An arginine near the end of a helix marks one edge of this site on the ChlI/MoxR AAA lid domain-containing protein from a Planctomycetaceae bacterium. Beside it, two helices present a largely nonpolar surface bordered by charged residues. All structures and outcomes described here are model predictions, and none comes from an experiment.

Target sequence: MVKDILVEPQLLEYIAKIIVNTRENQFLYLGASPRASLALLTASKAFAAIRGRDFVTPEDIKEASYAVLRHRVMVSPEREMEGLTADEIIKQILETIEIPR

Starting binder, an 89-residue minibinder: SNREKKIMKKIKKLIKRVKKLQKKVKKQLKDKKLSKRKRQILKFLLKESKETMKSLKKAAKTKDDRGLKDNTQALKILIKAIKIILDDV

In silico complex, binder last:
């Protein structure tokens, strides 16, 4: 039933940059986390599969980032007072990372 | 089969590569000049790589083909993430 979903090496690097940048972001706190790399990878493959593809795209990874990270980060008190959500900060992080081509 | 042996050989090479990188991370964590933020990120990545390698070995024992592929790719992601931090040190 589940087919092999292709993830090009450049997209593995894209996921790695997301992990690093979310950890480097001073406005997010990460709690004790399940395996972020596996979670992002498998969620990205699930989005691709749902959409009838046997390969992952950058858009699958972006959607997976919200789905996976939203519940694993806490917004800093400063940003929370400004009304910013985890999703908005995740969006900013994703916008700073160059999509590999 | 020859295909299974080839896959296991690639996994063994990957494990060796990850272990070598883990030693470099442990060495960096002993460097008192390392920033607090980079120390926290390296500790996180080290922990993630250990857990992912454990899952990879379990998938190999149980012949879980999907687990083998997913955990192999997850380790490659972690190698890239560790290298990003180490190159910045």
């Amino acid at each position: 039933m589940v087919k092999d979903i292709l993830v090009e090496p450049q997209l593995l690097e894209y996921i790695a940059k997301i992990i690093v940048n979310t950890r480097e972001n001073q406005f997010l706190y990460l709690g004790a986390s399940p395996r972020a790399s596996l979670a992002l990878l498998t969620a990205s493959k699930a989005f691709a599969a749902i959409r009838g593809r046997d390969f992952v795209t950058p858009e699958d990874i972006k959607e997976a980032s919200y789905a996976v990270l939203r519940h694993r980060v806490m917004v800093s008190p400063e940003r929370e007072m400004e009304g910013l959500t985890a999703d908005e900060i995740i969006k900013q992080i994703l916008e700073t990372i160059e999509i590999p081509r | 089969s020859n295909r299974e042996k080839k896959i296991m050989k690639k996994i063994k090479k990957l494990i060796k590569r990850v272990k070598k990188l883990q030693k470099k991370v442990k060495k960096q964590l002993k460097d008192k000049k390392l920033s607090k933020r980079k120390r926290q990120i390296l500790k996180f990545l080290l922990k993630e790589s250990k857990e992912t390698m454990k899952s990879l070995k379990k998938a190999a024992k149980t012949k879980d083909d999907r687990g083998l592929k997913d955990n192999t790719q997850a380790l490659k992601i972690l190698i890239k993430a560790i290298k990003i931090i180490l190159d910045d040190v």

In the starting model, the binder's helix 3 lay along the target's Leu12, Ala16, Val20 and Leu41, while its helix 2 ran past the target's Arg23, Glu24 and Arg35. Every mutation was made in the binder, and each mutant was compared with the working design, the best one up to that point.

## Mutant 1

With Phe44Glu, Lys69Phe and Ile84Val, the binder was predicted to bind much more weakly. Phe44 in helix 2 had rested against the target's Arg23. In helix 3, Lys69 had formed a salt bridge with the target's Asp4, and Ile84 had covered its Ala16, Lys17 and Val20. The mutant could not be placed reliably on the target, so its contacts were unknown and no single mutation could be blamed.

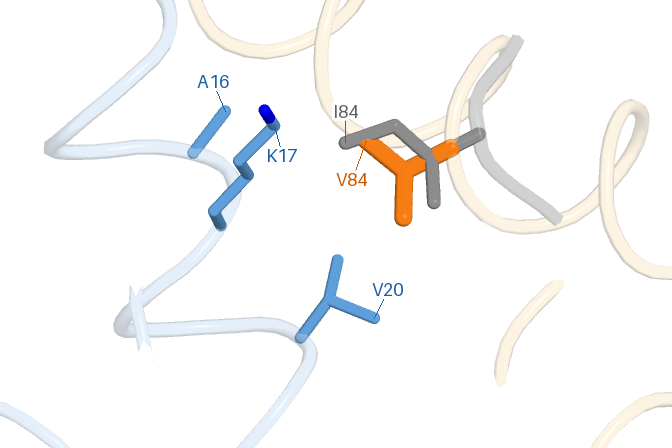
Ile84Val beside the target's Ala16, Lys17 and Val20, with the old side chain gray, the new one orange and target residues blue. Here and below, any dashes link polar atoms that lie close in one sampled model; a bond that most other predictions lack is treated as absent in the text.

## Mutant 2

Arg37Lys, in helix 2, was predicted to tighten binding. The arginine had touched the target's Glu24 and Gln26 and hydrogen-bonded to the Glu24 backbone, whereas lysine kept only the packing against Glu24. Farther along, the binder's Glu48 gained hydrogen bonds to the side chain and backbone of the target's Ser37, so the slimmer residue may have let the helix settle better. This became the working design.

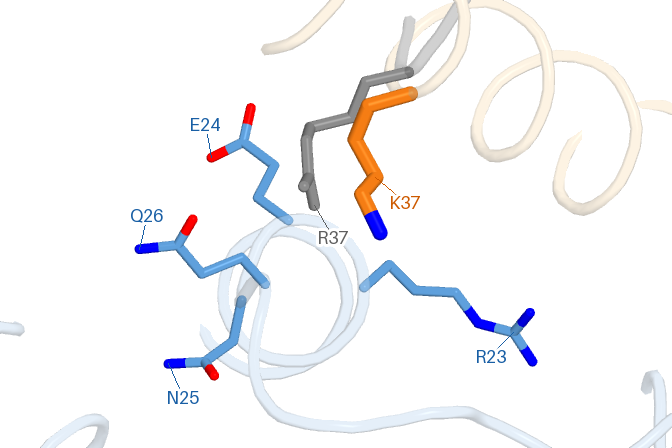
Arg37Lys near the target's Arg23, Glu24, Asn25 and Gln26.

## Mutant 3

Combining Glu48Tyr, Asn71Leu and Ile85Val gave much weaker predicted binding, with no dependable pose. The binder's Glu48 had packed against the target's Pro34 and Arg35 and hydrogen-bonded to its Ala36 and Ser37. In helix 3, Asn71 had only grazed the target's Leu38, and Ile85 had touched its Val20. A bulky ring may have fitted poorly in the glutamate's polar niche, though that change was not isolated.

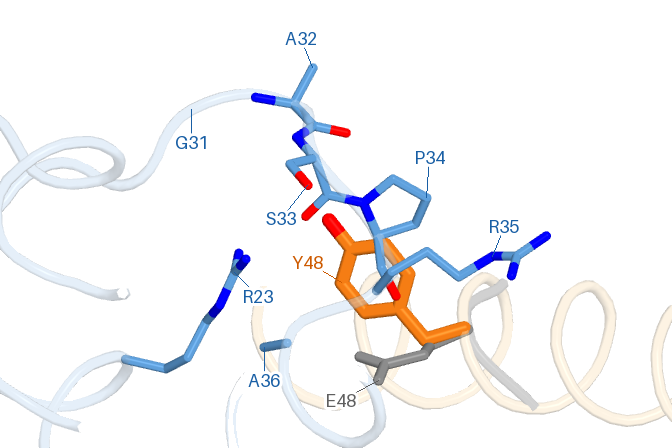
Glu48Tyr laid onto the earlier design's pose, near the target's Arg23 and the stretch from Gly31 to Ala36.

## Mutant 4

The mutant carrying Ile41Asp, Ala74Tyr and Ala81Gln was predicted to bind more tightly. Ile41 in helix 2 had packed on the target's Arg23 and Glu24, and aspartate now paired its negative charge with Arg23. In helix 3, Tyr74 kept the alanine's contact with the target's Leu38 but not with Ser37. Gln81 reached beyond the target's Ala16 to Val20 and Pro34, hydrogen-bonding to Ser37 and the Pro34 backbone.

The pose shifted too. The binder's Phe44 moved from the target's Arg23 to Arg35, its Leu45 met Pro34, and its Glu48 formed a salt bridge with Arg35. Better charge pairing and fuller packing probably both helped, and all three mutations were carried forward.

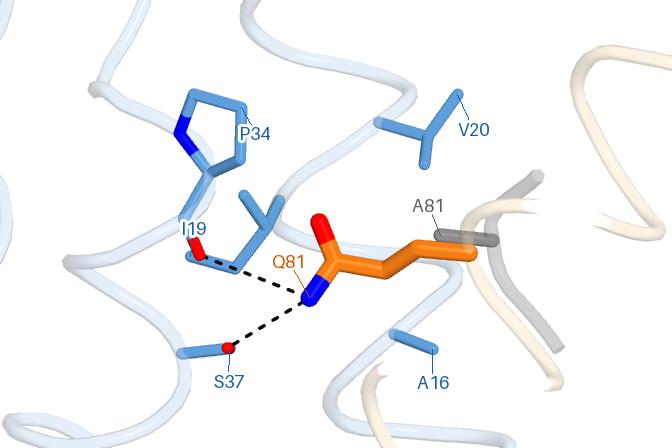
Ala81Gln among the target's Ala16, Ile19, Val20, Pro34 and Ser37.

## Mutant 5

Phe44Val, Gln73Tyr and Tyr74Ile together weakened predicted binding. Val44 still touched the target's Pro34 but no longer reached Arg35. In helix 3, Tyr73 traded the glutamine's hydrogen bond to the target's Lys45 for packing on Leu12 and Leu41, while Ile74 stayed on Leu38. Salt bridges from the binder's Glu48 to Arg35 and its Asp70 to Lys45 also disappeared, and the added nonpolar contact apparently did not make up for the losses.

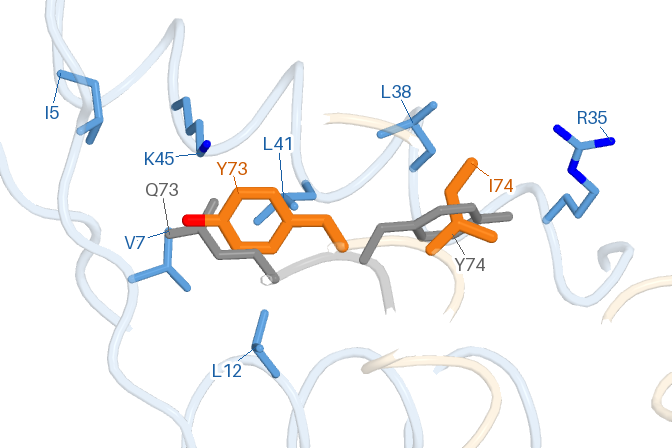
Gln73Tyr and Tyr74Ile near the target's Leu12, Leu38, Leu41 and Lys45.

## Mutant 6

The helix 3 pair Tyr74His and Lys80Thr was also predicted to bind more weakly. Histidine kept the contact with the target's Leu38, using a smaller, more polar ring. Threonine touched the target's Glu13 and Ala16 but could not replace the lysine's salt bridge with Glu13. Reduced side-chain bulk at either position, or the lost charge pair, might have been responsible.

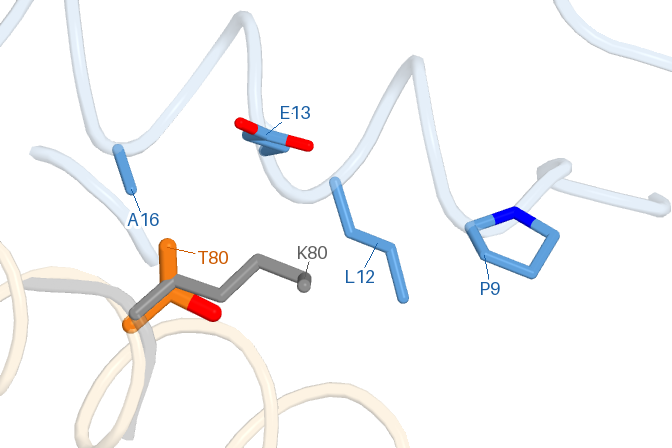
Lys80Thr beside the target's Pro9, Leu12, Glu13 and Ala16.

## Mutant 7

Tighter binding was predicted for Phe44Glu with Lys80Phe. Glu44 left the target's Arg35, kept the contact with Pro34 and joined the binder's Asp41 in pairing with Arg23. Phe80 gave up the salt bridge to the target's Glu13 but packed against both Glu13 and Leu12, as suits a broad nonpolar ring. The binder's Gln81 gained contact with the target's Ile19 and lost its hydrogen bond to Pro34.

Both mutations entered the working design. Phe44Glu had also been in mutant 1, so its effect probably depended on the accompanying mutations or the pose.

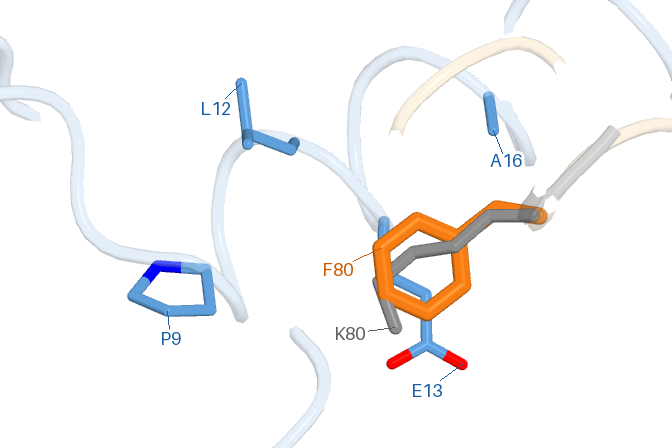
Lys80Phe beside the target's Pro9, Leu12, Glu13 and Ala16.

## Mutant 8

Lys37Arg, Glu48Asp and Phe80Tyr lowered the predicted affinity. Arg37 kept the lysine's hydrogen bond to the backbone of the target's Arg23, and Tyr80 still lay on its Leu12 and Glu13. The clearest difference was Asp48, which was one carbon shorter than glutamate and lost both packing and the salt bridge with the target's Arg35. Lost reach was a plausible cause, although the return to arginine also undid an earlier gain.

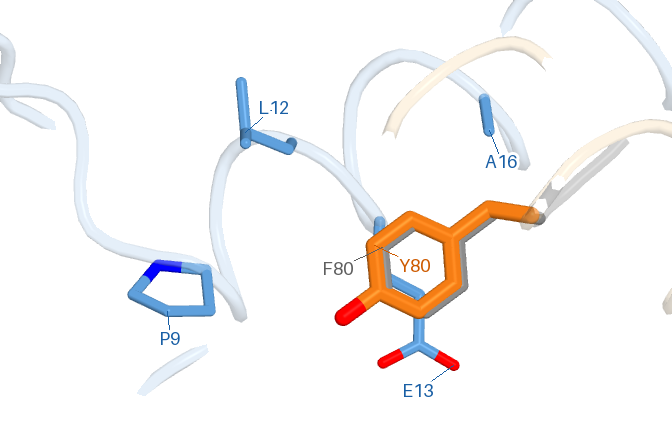
Phe80Tyr near the target's Pro9, Leu12, Glu13 and Ala16.

## Mutant 9

Ser49Thr with Lys69Asn left predicted binding about the same. Position 49 in helix 2 made no lasting contact with either side chain. Asn69 lost the salt bridge to the target's Asp4 and only brushed Asp4 and Lys45, suggesting that this charge pair with a target loop contributed little. Neither mutation was kept.

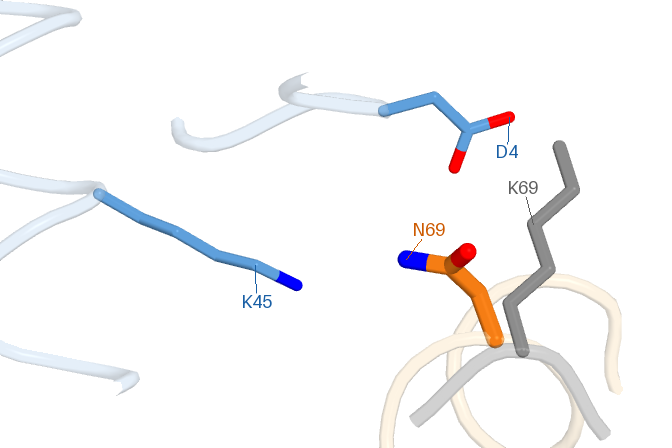
Lys69Asn near the target's Asp4 and Lys45.

## Mutant 10

Lys12Arg made no real difference to predicted binding. This helix 1 position stayed clear of the target and kept its positive charge. A hydrogen bond from the binder's Arg66 to the backbone of the target's Val2 vanished at no apparent cost.

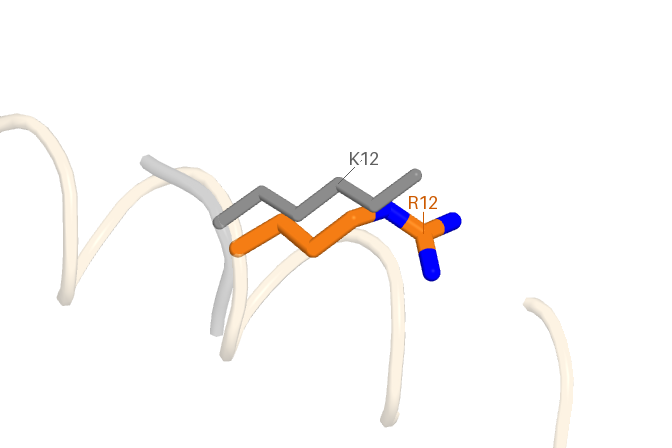
Lys12Arg, with no target residue close enough to be drawn.

## Mutant 11

A mutant with Asp41Pro, Glu44Lys and Asp88Glu was predicted to bind more weakly. Both salt bridges to the target's Arg23 were lost, leaving Pro41 simply packed against it and Lys44 against Pro34. In helix 3, Glu88 remained close to the like charge of the target's Glu24. Removing both acidic partners of Arg23 was the likeliest cause, and proline may also have disturbed helix 2.

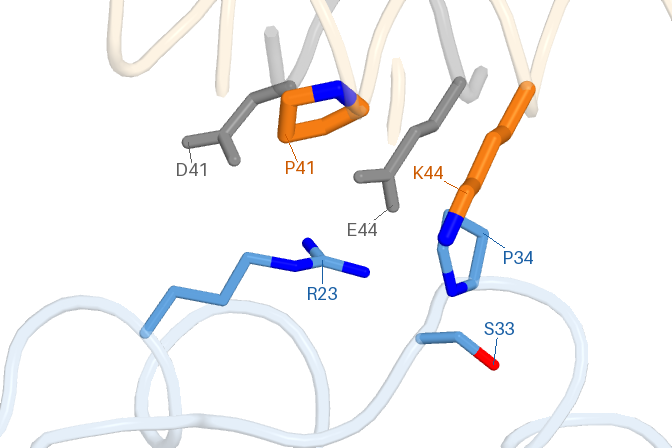
Asp41Pro and Glu44Lys near the target's Arg23, Ser33 and Pro34.

## Mutant 12

Predicted binding was essentially unchanged by Lys43Gln. Although it sat in helix 2 beside the binder's Glu44, neither lysine nor glutamine engaged the target steadily, so its charge seemed unimportant to the interface.

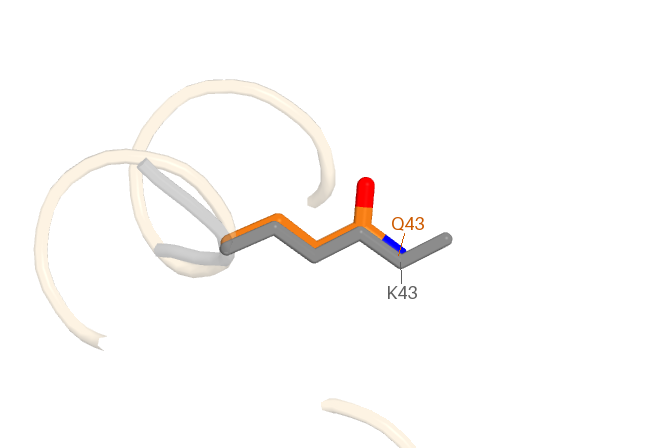
Lys43Gln, with no target residue near enough to show.

## Mutant 13

Ile84Leu was predicted to bind about as tightly as the working design. Leucine covered the target's Ala16, Lys17 and Val20 just as isoleucine had. This patch appeared to accept either shape of a similarly sized nonpolar side chain, and isoleucine stayed.

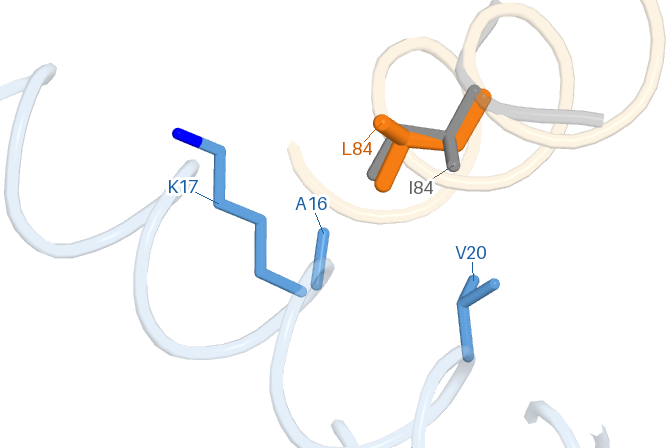
Ile84Leu against the target's Ala16, Lys17 and Val20.

## Mutant 14

Three helix 3 mutations, Arg66Thr, Gln73Leu and Tyr74Lys, gave weaker predicted binding. Thr66 lost the hydrogen bond to the target's Val2, which had seemed dispensable in mutant 10. Leu73 exchanged the bond to the target's Lys45 for packing on Val7 and Leu12, and Lys74 put a charged side chain against Leu38. As in mutant 5, Gln73 and Tyr74 were replaced together, so their roles could not be separated.

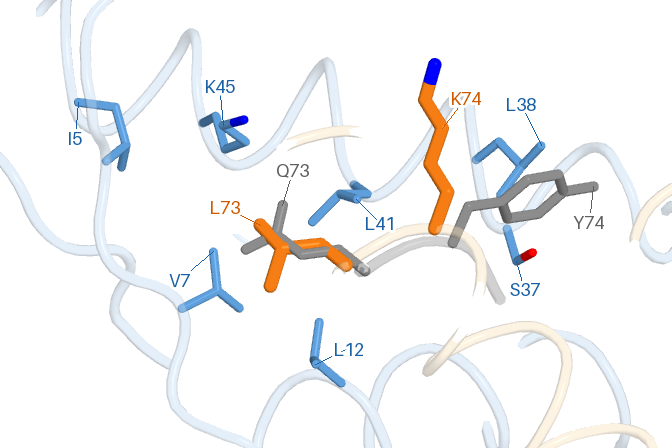
Gln73Leu and Tyr74Lys near the target's Val7, Leu12, Leu38, Leu41 and Lys45.

## Mutant 15

With Leu78Met and Gln81Met in helix 3, predicted affinity held steady. Leu78 had scarcely reached the target's Pro34, and Met78 made no stable contact. Met81 lost the hydrogen bond to the target's Ser37 but kept Ala16, Ile19 and Val20 and added Pro34. Filling this space may have mattered more than polarity. The working design was retained.

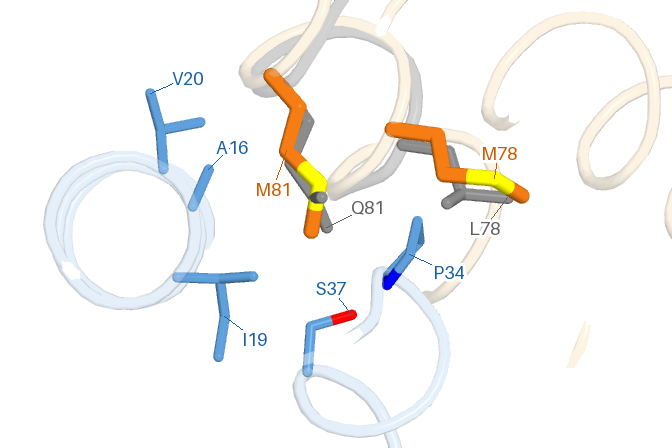
Leu78Met and Gln81Met near the target's Ala16, Ile19, Val20, Pro34 and Ser37.

## Mutant 16

On its own, Lys69Asn was predicted to bind about equally well. The shorter, uncharged side chain again lost the salt bridge to the target's Asp4, supporting the inference from mutant 9 that this pairing was optional.

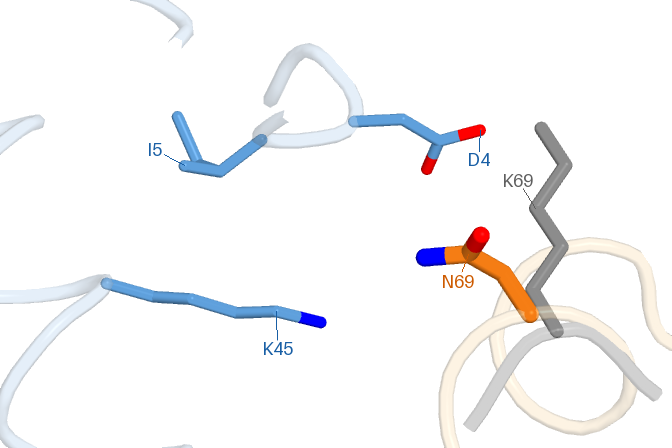
Lys69Asn beside the target's Asp4, Ile5 and Lys45.

## Mutant 17

Glu48Ile neither raised nor lowered predicted affinity appreciably. Isoleucine gave up the salt bridge to the target's Arg35 but packed on Pro34 and Arg35, while the binder's Glu51 took over the charge pairing. That compensation may explain why position 48 did not need an acid, even though the binder's Glu44 also lost its bridge to the target's Arg23. The mutation was not adopted.

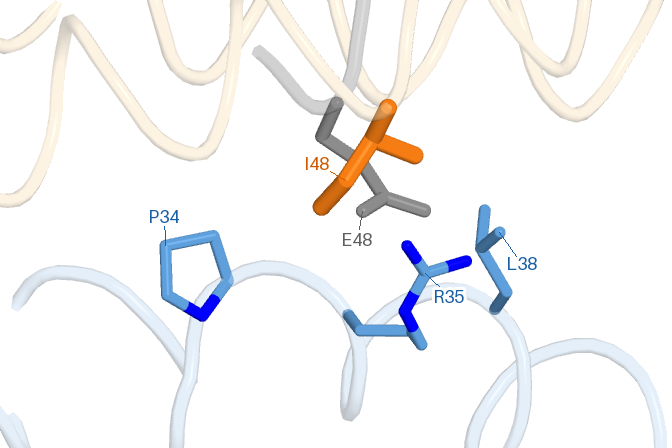
Glu48Ile against the target's Pro34, Arg35 and Leu38.

## Mutant 18

Leu45Trp, in helix 2, was predicted to weaken binding. Leucine had packed on the target's Pro34, which the larger tryptophan hardly touched. The binder's Tyr74 gained hydrogen bonds to the target's backbone, but its Gln81 lost contact with Ile19 and its Ile84 with Ala16. The ring probably fitted poorly and disturbed packing along helix 3.

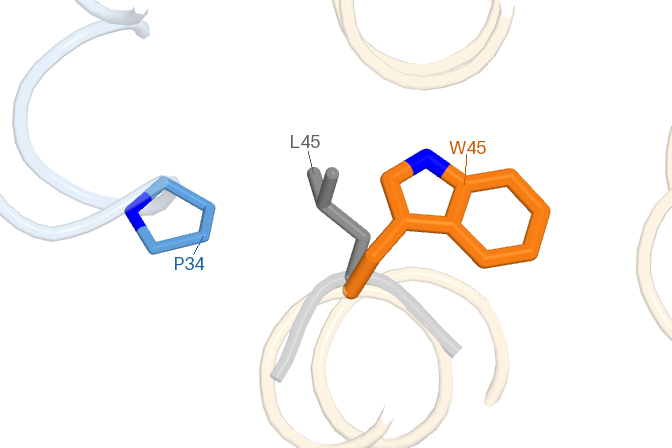
Leu45Trp beside the target's Pro34.

## Mutant 19

Weaker binding was predicted for Glu48Trp, Lys76Arg and Asp88Glu. Trp48 packed on the target's Arg35 and Leu38 without a salt bridge. In helix 3, Arg76 kept the lysine's contact with the target's Leu12, and Glu88 drew away from its Glu24. The changes elsewhere matched those in mutant 17, so the contacts did not clearly explain the decline, though the bulk of tryptophan was a possible cause.

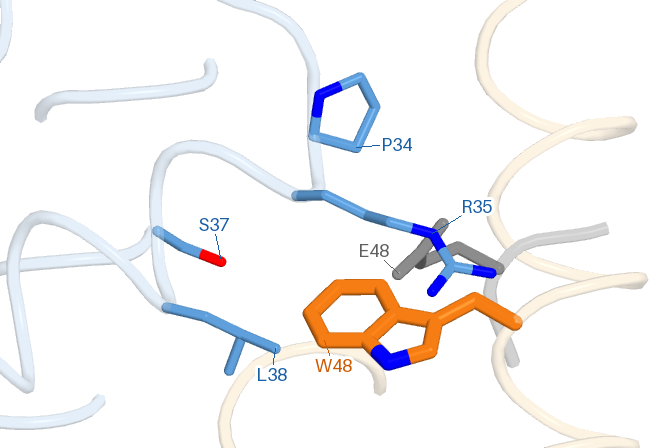
Glu48Trp near the target's Pro34, Arg35, Ser37 and Leu38.

## What the target wants

The best design overall was mutant 7, which carried Arg37Lys, Ile41Asp, Phe44Glu, Ala74Tyr, Lys80Phe and Ala81Gln. It had a confidently modelled interface and was predicted to bind much more tightly than the starting binder.

Final sequence: SNREKKIMKKIKKLIKRVKKLQKKVKKQLKDKKLSKKKRQDLKELLKESKETMKSLKKAAKTKDDRGLKDNTQYLKILIFQIKIILDDV

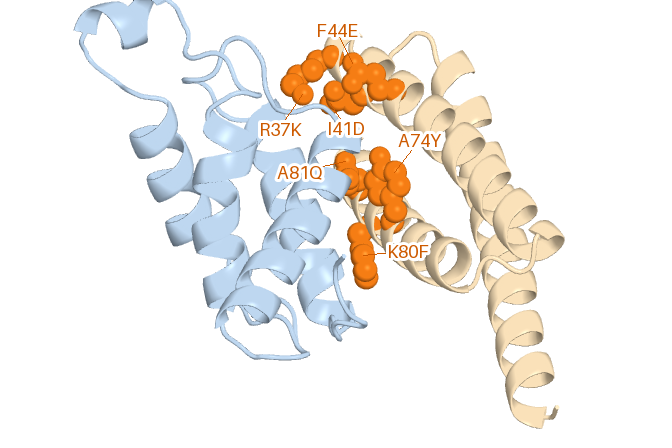
The final complex, with the target pale blue, the binder pale orange and side chains that differ from the start as orange spheres.

On the binder's helix 2, the predictions favored acids at positions 41 and 44 facing the target's Arg23, lysine over arginine at 37, and leucine at 45 against the target's Pro34. Position 48 did best with a medium-sized side chain reaching the target's Arg35, either glutamate or isoleucine.

On helix 3, they favored covering the target's nonpolar surface: Tyr74 on Leu38, Phe80 on Leu12, glutamine or methionine at 81 against Ala16, Ile19 and Val20, and isoleucine or leucine at 84. The binder's Ile77 sat centrally but was never varied, and its Asp70 and Gln73 supplied polar partners for the target's Lys45. Binder positions 12, 43, 49 and 78 tolerated the changes tried, as did 69 with asparagine.

The predictions argued against tryptophan at binder position 45. Less certainly, because these mutations came in groups, they also argued against removing both acids facing the target's Arg23, placing aspartate or a large aromatic at binder position 48, and replacing the binder's Gln73 or Tyr74.